# Side-chain substitutions in a nanobody against a Rhodococcus regulator

The target is a helix-turn-helix transcriptional regulator from Rhodococcus.

Target sequence: MAADNIRMTPAVQAVLTLLLRHPEKEIYGYRVMDALGYSSGKTYRILARLTGANWLVRHDPGVDSVSGKPRVTYSIAPAARTTIKAALADARERERRGSRFRAHGPRLPPSIE

Starting nanobody, numbered sequentially along the chain: QLQLQESGPGLVKPSETLSLTCTVSGGSIRDYRYYWGWIRQPPGKGLEWIGHIDLLGLPEYNPSLENRVTISVDTSKNQFSLKLSSVTAADTAVYYCARGPPLSPDLSGIDYRGQGTLVTVSS

Folding the sequences together gives this model.
């Protein structure tokens, strides 16, 4: 259920691509929101789903060096790095094939059961 | 059509800070697939990678320059910048801003660059 629940939408791909460039860094959620131009709701819904799948680690509280107030950050879970890279590569390959010979739609052909 | 244009002073005194801005037009800097960076070519020499930055504002720098270099991005102005501190005559070069793909943060992946601007470090 958990691994099969990560739908690799363009927005999920964008978040993961940005975070994978800095796999050991703790990134504030608002930086992801600002970088991609997404709404707060969309951004934190994606971050929460990825955290629930153990693809990200949520760090709470983070310490603001000026205010000292806690701030939530996210990082790539070390154990998930290979899985995430494979999921991104697969999504990009499926988009290449999809653009060649199938219509866009909400469902994919069931090829494996 | 995506275009990158460098701007900034063409003459900088030794020990001061070289400061350049790259303005992106014909496209958005908010494209997560790319890095935005700076390269230079000293007179009579090959291209040298200075560094790049992604949309999170997290840079990577050439290790030989990293203690003097700052690259930053301003997505609201569709711009990114270079500051190189404590310059010497060895920093005289043509400076180019550039866009590269997400999986090749070096010279081999550049798909767009500006026309370049000569910066001379001289008394």
């Amino acid at each position: 259920m958990a691994a099969d629940n990560i739908r690799m939408t363009p927005a999920v791909q964008a978040v993961l691509t940005l975070l994978l460039r800095h796999p050991e860094k703790e990134i504030y959620g608002y930086r992801v929101m600002d970088a991609l131009g997404y709404s707060s709701g969309k951004t934190y819904r994606i971050l929460a789903r990825l955290t629930g799948a153990n693809w990200l680690v949520r760090h709470d509280p983070g310490v603001d060096s000026v205010s000292g107030k806690p701030r939530v950050t996210y990082s790539i879970a070390p154990a998930a790095r290979t899985t995430i890279k494979a999921a991104l590569a697969d999504a990009r390959e499926r988009e290449r094939r999809g653009s060649r010979f199938r219509a866009h739609g909400p469902r994919l052909p069931p090829s494996i059961e | 059509q995506l275009q990158l244009q460098e701007s900034g002073p063409g003459l900088v005194k030794p020990s001061e800070t070289l400061s350049l801005t790259c303005t992106v037009s014909g496209g958005s800097i908010r494209d997560y697939r790319y890095y935005w960076g700076w390269i230079r070519q000293p007179p009579g020499k090959g291209l040298e990678w200075i560094g790049h930055i992604d949309l999170l504002g997290l840079p990577e720098y050439n290790p030989s320059l990293e203690n003097r270099v700052t690259i930053s991005v301003d997505t609201s102005k569709n711009q990114f910048s270079l500051k190189l501190s404590s310059v010497t005559a060895a920093d005289t070069a043509v400076y180019y801003c550039a866009r590269g793909p997400p999986l090749s943060p070096d010279l081999s992946g550049i798909d767009y660059r500006g026309q370049g601007t000569l910066v001379t470090v001289s008394s």

Every structure and every effect on binding here comes from computational prediction, not measurement.

Mutant 1. Problem: Does the binder gain or lose predicted affinity with Tyr32→Trp + Leu56→Trp? Its Tyr32, in CDR1, lies against target Ala14, Thr17, Leu18 and Leu36, while Leu56, in CDR2, meets target Leu18, Ile27, Arg31 and Val32. Solution: It loses predicted affinity, so the starting design remains the incumbent, the best so far. No reliable binding pose emerges. These largely nonpolar sites may lack room for tryptophan, though either substitution could be responsible.

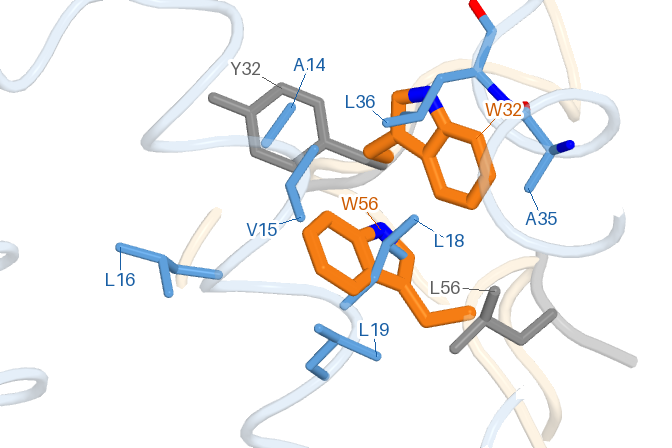
Tyr32→Trp + Leu56→Trp laid onto the starting pose, with old side chains gray, new ones orange and target residues, including Ala14, Leu18 and Leu36, blue. These views use one predicted model apiece and draw its polar contacts as dashes; the discussion ignores those that don't recur across predictions.

Mutant 2. Problem: Does Tyr35→Asn + Asp54→Lys weaken the modelled interaction? In CDR1, Tyr35 rests on target Arg21, and in CDR2, Asp54 hydrogen-bonds to target His22. Solution: Yes, the predicted interaction weakens, and the incumbent stays. The mutant's placement is uncertain. Asparagine probably covers less of the arginine, and lysine puts a positive charge near an already basic patch.

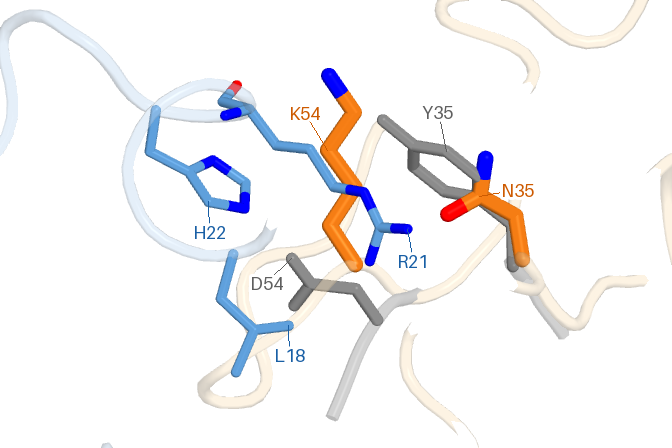
Tyr35→Asn + Asp54→Lys overlaid on the starting pose, near target Leu18, Arg21 and His22.

Mutant 3. Problem: Should you prioritize Tyr35→Gln + Leu55→Tyr? This replaces the ring against target Arg21 and the CDR2 leucine against target Ala35. Solution: No, predicted binding falls. The new contacts cannot be assigned, but glutamine may be a poor substitute for a flat aromatic face, and tyrosine may crowd the spot beside the alanine.

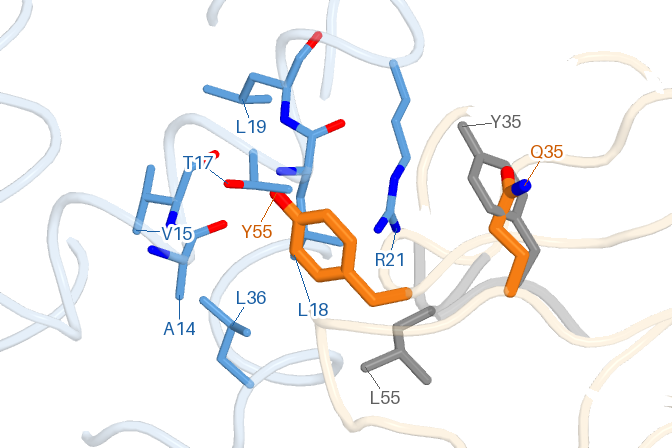
Tyr35→Gln + Leu55→Tyr overlaid on the starting pose, near target Leu18, Arg21 and Leu36.

Mutant 4. Problem: Does Tyr35→Ser + Asp54→Leu gain or lose computed affinity? The original binder residues contact target Arg21 and His22, respectively. Solution: It is predicted to lose affinity, and it finds no convincing pose. Serine is probably too short to cover the arginine, and leucine's side chain cannot hydrogen-bond to the histidine. Either loss could matter.

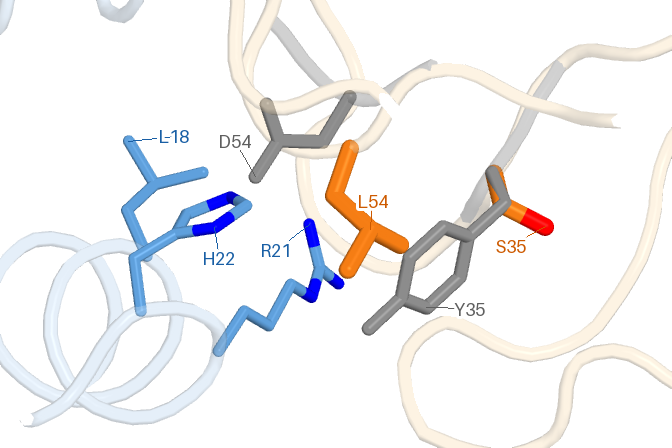
Tyr35→Ser + Asp54→Leu overlaid on the starting pose, beside target Leu18, Arg21 and His22.

Mutant 5. Problem: Is Tyr34→Glu + Leu56→Asp expected to weaken the interaction? Tyr34, in CDR1, only grazes target Arg21, whereas Leu56 nestles among target Leu18, Ile27, Arg31 and Val32. Solution: Yes, modelled binding weakens, leaving the incumbent in place. There is no dependable pose to inspect. Burying a carboxylate among greasy side chains is a plausible cost, though the glutamate may also contribute.

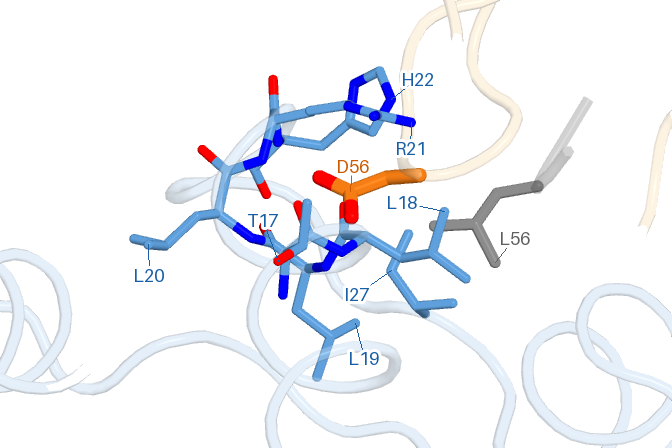
Leu56→Asp overlaid on the starting pose, with target Leu18, His22 and Ile27.

Mutant 6. Problem: Is Tyr34→Arg + Pro102→Glu worth prioritizing? Tyr34 and the CDR3 residue Pro102 each make only glancing contact with target Arg21. Solution: Yes, predicted binding rises, and this mutant becomes the incumbent. Arg34 still just brushes Arg21, and Glu102 has no consistent partner. The pose shifts, however: binder Arg33 gains a hydrogen bond to target Gln13 and a salt bridge to target Glu95, while binder Tyr32 leaves target Leu36. The benefit therefore seems indirect, and neither substitution can take sole credit.

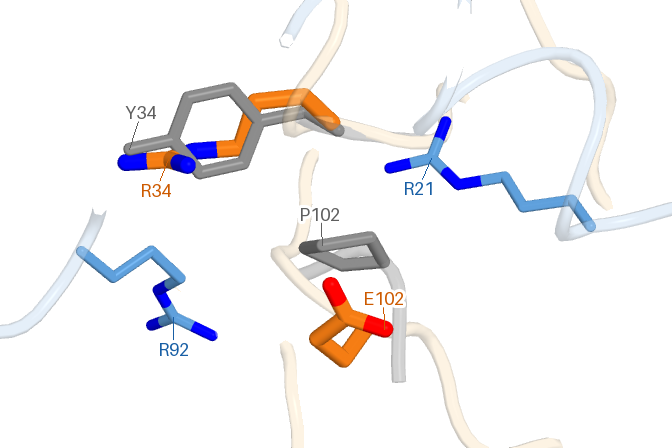
Tyr34→Arg + Pro102→Glu near target Arg21 and Arg92, with the old binder laid onto the new pose.

Mutant 7. Problem: Does Arg30→Lys + Leu55→Phe gain or lose predicted affinity relative to the new incumbent? Arg30, in CDR1, hydrogen-bonds to the backbone of target Asp34 and leans on Leu36 and Gly37. Binder Leu55 touches target Ala35. Solution: Predicted affinity drops sharply, and the pair is set aside. No trustworthy pose results. Lysine keeps the charge but may miss arginine's hydrogen-bond geometry, and phenylalanine may be too bulky.

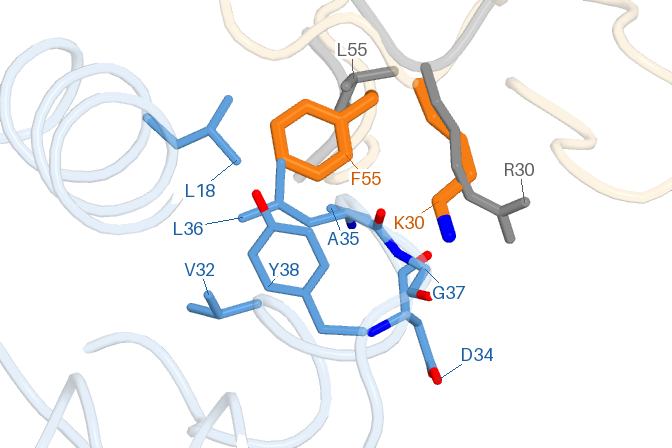
Arg30→Lys + Leu55→Phe overlaid on the incumbent's pose, near target Asp34, Ala35, Leu36 and Gly37.

Mutant 8. Problem: Does Pro101→Asp + Leu103→Glu weaken the computed interaction? Neither of these CDR3 residues has a lasting contact with the target. Solution: No, the predicted interaction tightens, and both substitutions join the incumbent. Asp101 finds no regular partner, and Glu103 only skims target Arg92. Between them, though, Glu102 now forms salt bridges with target Arg21 and Arg92. Binder Arg33 also settles against Arg92 and gives up its bond to target Gln13. A more acidic loop probably suits these arginines, and removing proline may help it reach them.

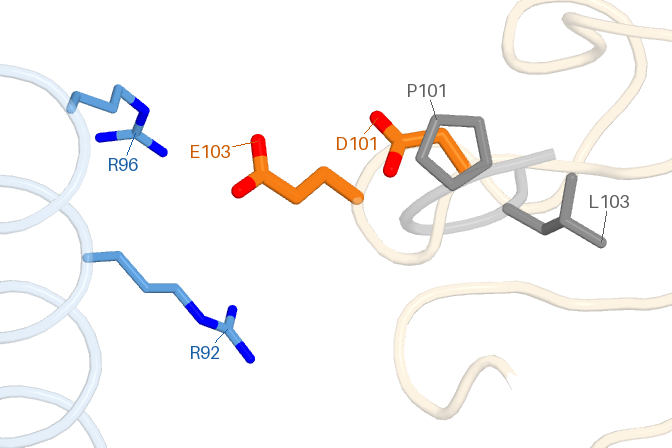
Pro101→Asp + Leu103→Glu near target Arg92 and Arg96, with the old binder laid onto the new pose.

Mutant 9. Problem: Should Arg30→Phe + Leu56→Trp be among the binders you make first? Arg30 bonds to the target backbone at Asp34, and Leu56 sits against target Leu18, Ile27, Arg31 and Val32. Solution: No, computed binding falls steeply. The pose is unresolved, but phenylalanine cannot supply arginine's hydrogen bond, and tryptophan may overfill the leucine's site. As in mutant 1, the tryptophan's own effect is not isolated.

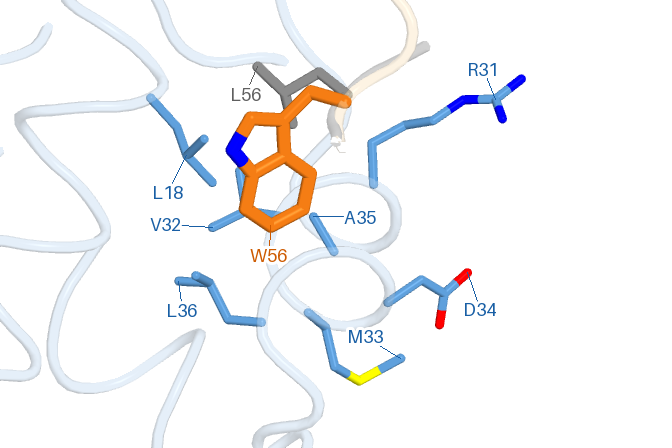
Leu56→Trp overlaid on the incumbent's pose, near target Leu18, Arg31 and Val32.

Mutant 10. Problem: Does Arg34→Tyr + Glu103→Leu, which restores two starting residues, gain or lose modelled affinity? Arg34 lightly touches target Arg21, as Glu103 does target Arg92. Solution: It loses a great deal of predicted affinity, so Arg34 and Glu103 stay. Tyr34 grazes Arg21, and Leu103 has no stable contact. Binder Arg33 escapes the like charge of target Arg92, but loses its packing there and its salt bridge to target Glu95. One or both replaced residues may help by positioning their neighbours.

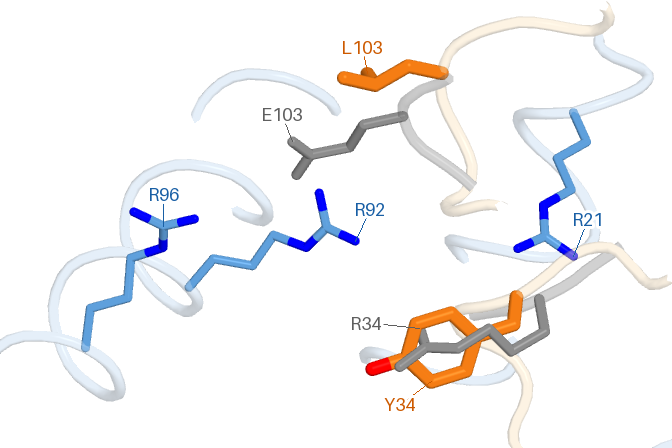
Arg34→Tyr + Glu103→Leu with target Arg21, Arg92 and Arg96.

Mutant 11. Problem: Is Tyr32→Gln predicted to weaken the interaction? The tyrosine now contacts target Gln13, Ala14, Thr17, Leu18 and Leu36, and its backbone hydrogen-bonds to target Arg21. Solution: Yes, the modelled interaction is far weaker, and the binder cannot be placed reliably. Glutamine has the same backbone, so the likely loss is the broad ring lying along the target helix.

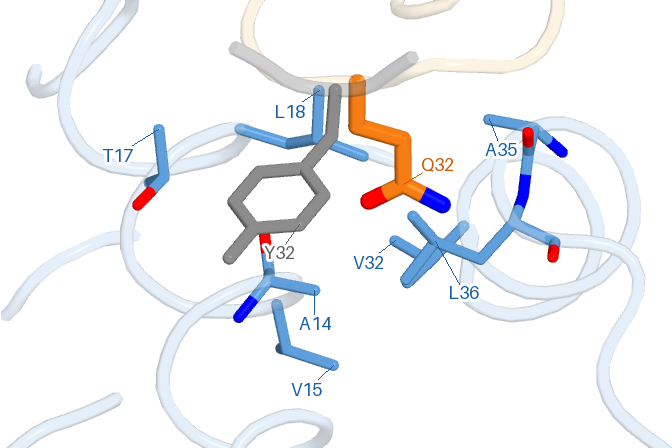
Tyr32→Gln overlaid on the incumbent's pose, near target Ala14, Thr17, Leu18 and Leu36.

Mutant 12. Problem: Should you prioritize Leu55→Phe alone? The leucine rests on target Ala35, in a helix. Solution: No, expected binding falls a long way, with no credible pose. Both side chains are hydrophobic, which points to size or shape as the trouble. This substitution could account for mutant 7 by itself, leaving the effect of lysine at binder position 30 unknown.

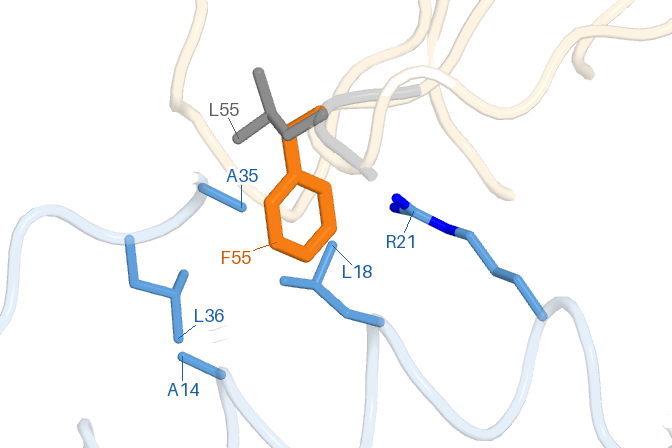
Leu55→Phe overlaid on the incumbent's pose, near target Leu18, Ala35 and Leu36.

Mutant 13. Problem: Which way does computed affinity move with Tyr35→Gln + Asp54→Glu? Tyr35 now both hydrogen-bonds to and lies against target Arg21, while Asp54 bonds to target His22. Solution: Predicted affinity is much lower, and the incumbent holds. The new contacts are uncertain. Glutamate keeps the charge but may overshoot the histidine, or the missing aromatic ring may explain the whole loss.

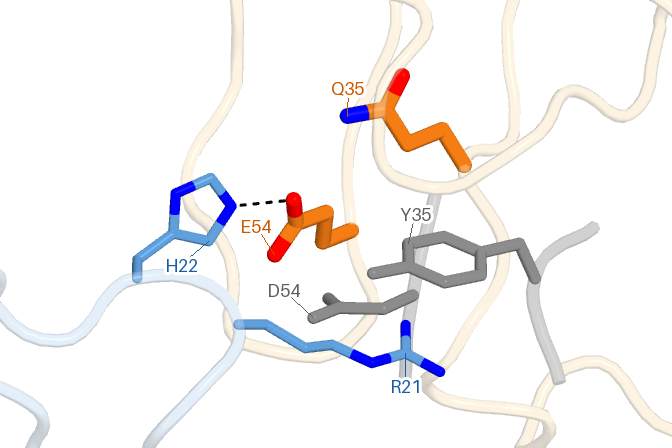
Tyr35→Gln + Asp54→Glu with target Arg21 and His22.

Mutant 14. Problem: Does Arg30→Val loosen the modelled interaction? The arginine reaches the backbone of target Asp34 and lies across Leu36 and Gly37. Solution: Yes, predicted binding weakens greatly. Valine still touches target Leu36, but the hydrogen bond and the Gly37 contact are gone. A short nonpolar side chain apparently cannot replace a long hydrogen-bond donor at the end of this helix.

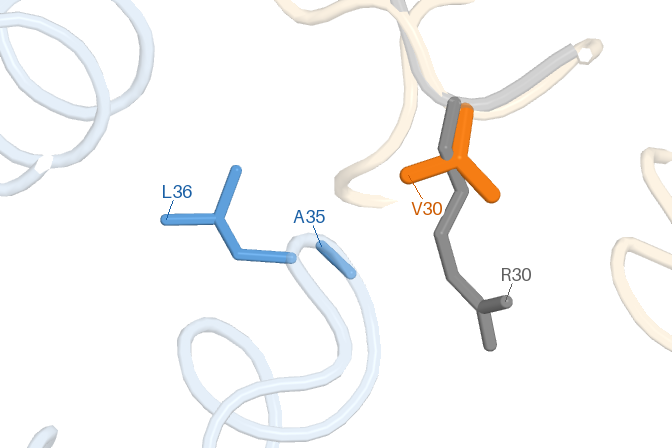
Arg30→Val near target Ala35 and Leu36, with the old binder laid onto the new pose.

Mutant 15. Problem: Does Arg34→Tyr + Asp54→Phe deserve priority? Arg34 sits at the fringe of target Arg21, and Asp54 supplies the hydrogen bond to target His22. Solution: No, computed binding drops heavily, and no clear pose forms. Phenylalanine probably disrupts a compact polar contact, although the reversion at position 34, shared with mutant 10, may hurt too.

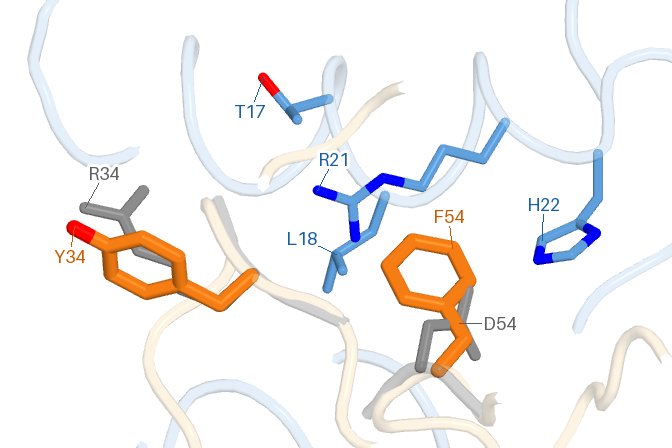
Arg34→Tyr + Asp54→Phe overlaid on the incumbent's pose, near target Leu18, Arg21 and His22.

Mutant 16. Problem: Is Leu58→Phe expected to gain or lose affinity? This CDR2 leucine touches His22 and Lys25 in a target loop. Solution: It gains predicted affinity and becomes the incumbent. Phe58 keeps both contacts and extends to target Ile27 and Arg31. There seems to be room here for a ring, which can cover the isoleucine and the hydrocarbon stems of the basic side chains.

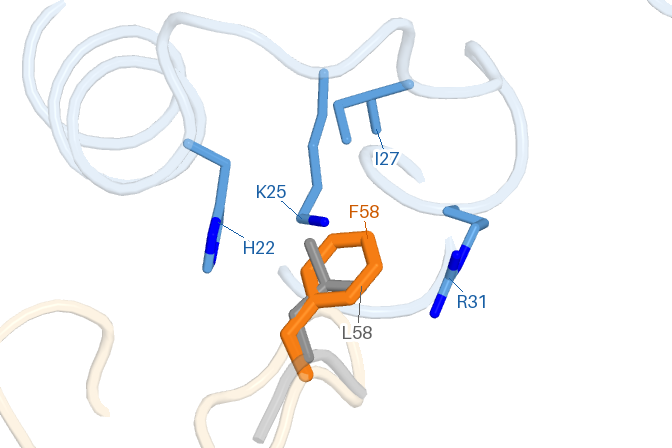
Leu58→Phe with target His22, Lys25, Ile27 and Arg31.

Mutant 17. Problem: Does Tyr32→Arg weaken the computed interaction? In the incumbent, Tyr32 lies along target Gln13, Ala14, Thr17 and Leu18, with its backbone bonded to Arg21. Solution: Yes, the predicted interaction is much weaker, so tyrosine stays. The mutant has no well-defined pose. Like glutamine, arginine probably fails to reproduce the ring's packing, and its charge may be unwelcome near target Arg21.

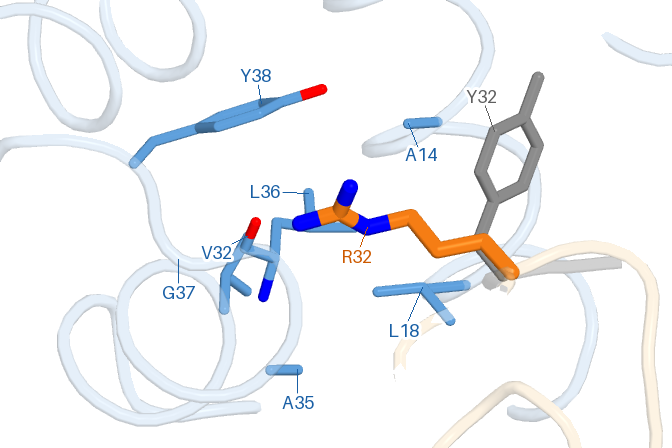
Tyr32→Arg overlaid on the incumbent's pose, near target Ala14, Leu18 and Leu36.

The best design in the series is mutant 16, which is predicted to bind far better than the start, with moderate confidence in its modelled interface. It carries Tyr34→Arg + Leu58→Phe + Pro101→Asp + Pro102→Glu + Leu103→Glu.

Final sequence: QLQLQESGPGLVKPSETLSLTCTVSGGSIRDYRRYWGWIRQPPGKGLEWIGHIDLLGFPEYNPSLENRVTISVDTSKNQFSLKLSSVTAADTAVYYCARGDEESPDLSGIDYRGQGTLVTVSS

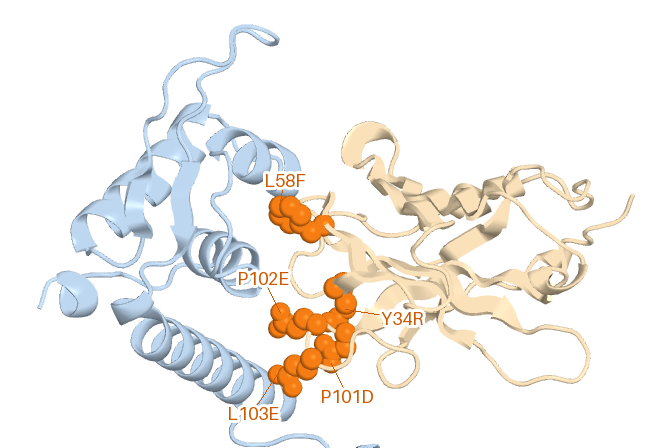
The final complex, with the target pale blue, the binder pale orange and side chains that differ from the start as orange spheres.

What does this target want from a binder? The predictions favor closely fitted packing: Tyr32 along the target helix bearing Ala14 and Leu18, Leu55 on target Ala35, Leu56 against target Leu18, Arg31 and Val32, and an aromatic Phe58 over the target's His22 to Ile27 loop. Around these, they favor a long donor, Arg30, for the backbone of target Asp34. Binder Tyr35 on target Arg21 and binder Asp54 on target His22 also look worth keeping, though they, like Leu56, are changed only in pairs.

At the edge of the interface, the predictions favor Arg34 together with an acidic CDR3, whose Glu102 pairs with target Arg21 and Arg92. They argue most directly against glutamine or arginine at binder position 32, valine at 30 and phenylalanine at 55, and more tentatively against tryptophan or aspartate at 56. Extra bulk needs a suitable site: the same leucine-to-phenylalanine substitution improves predicted binding at position 58 and sharply reduces it at 55.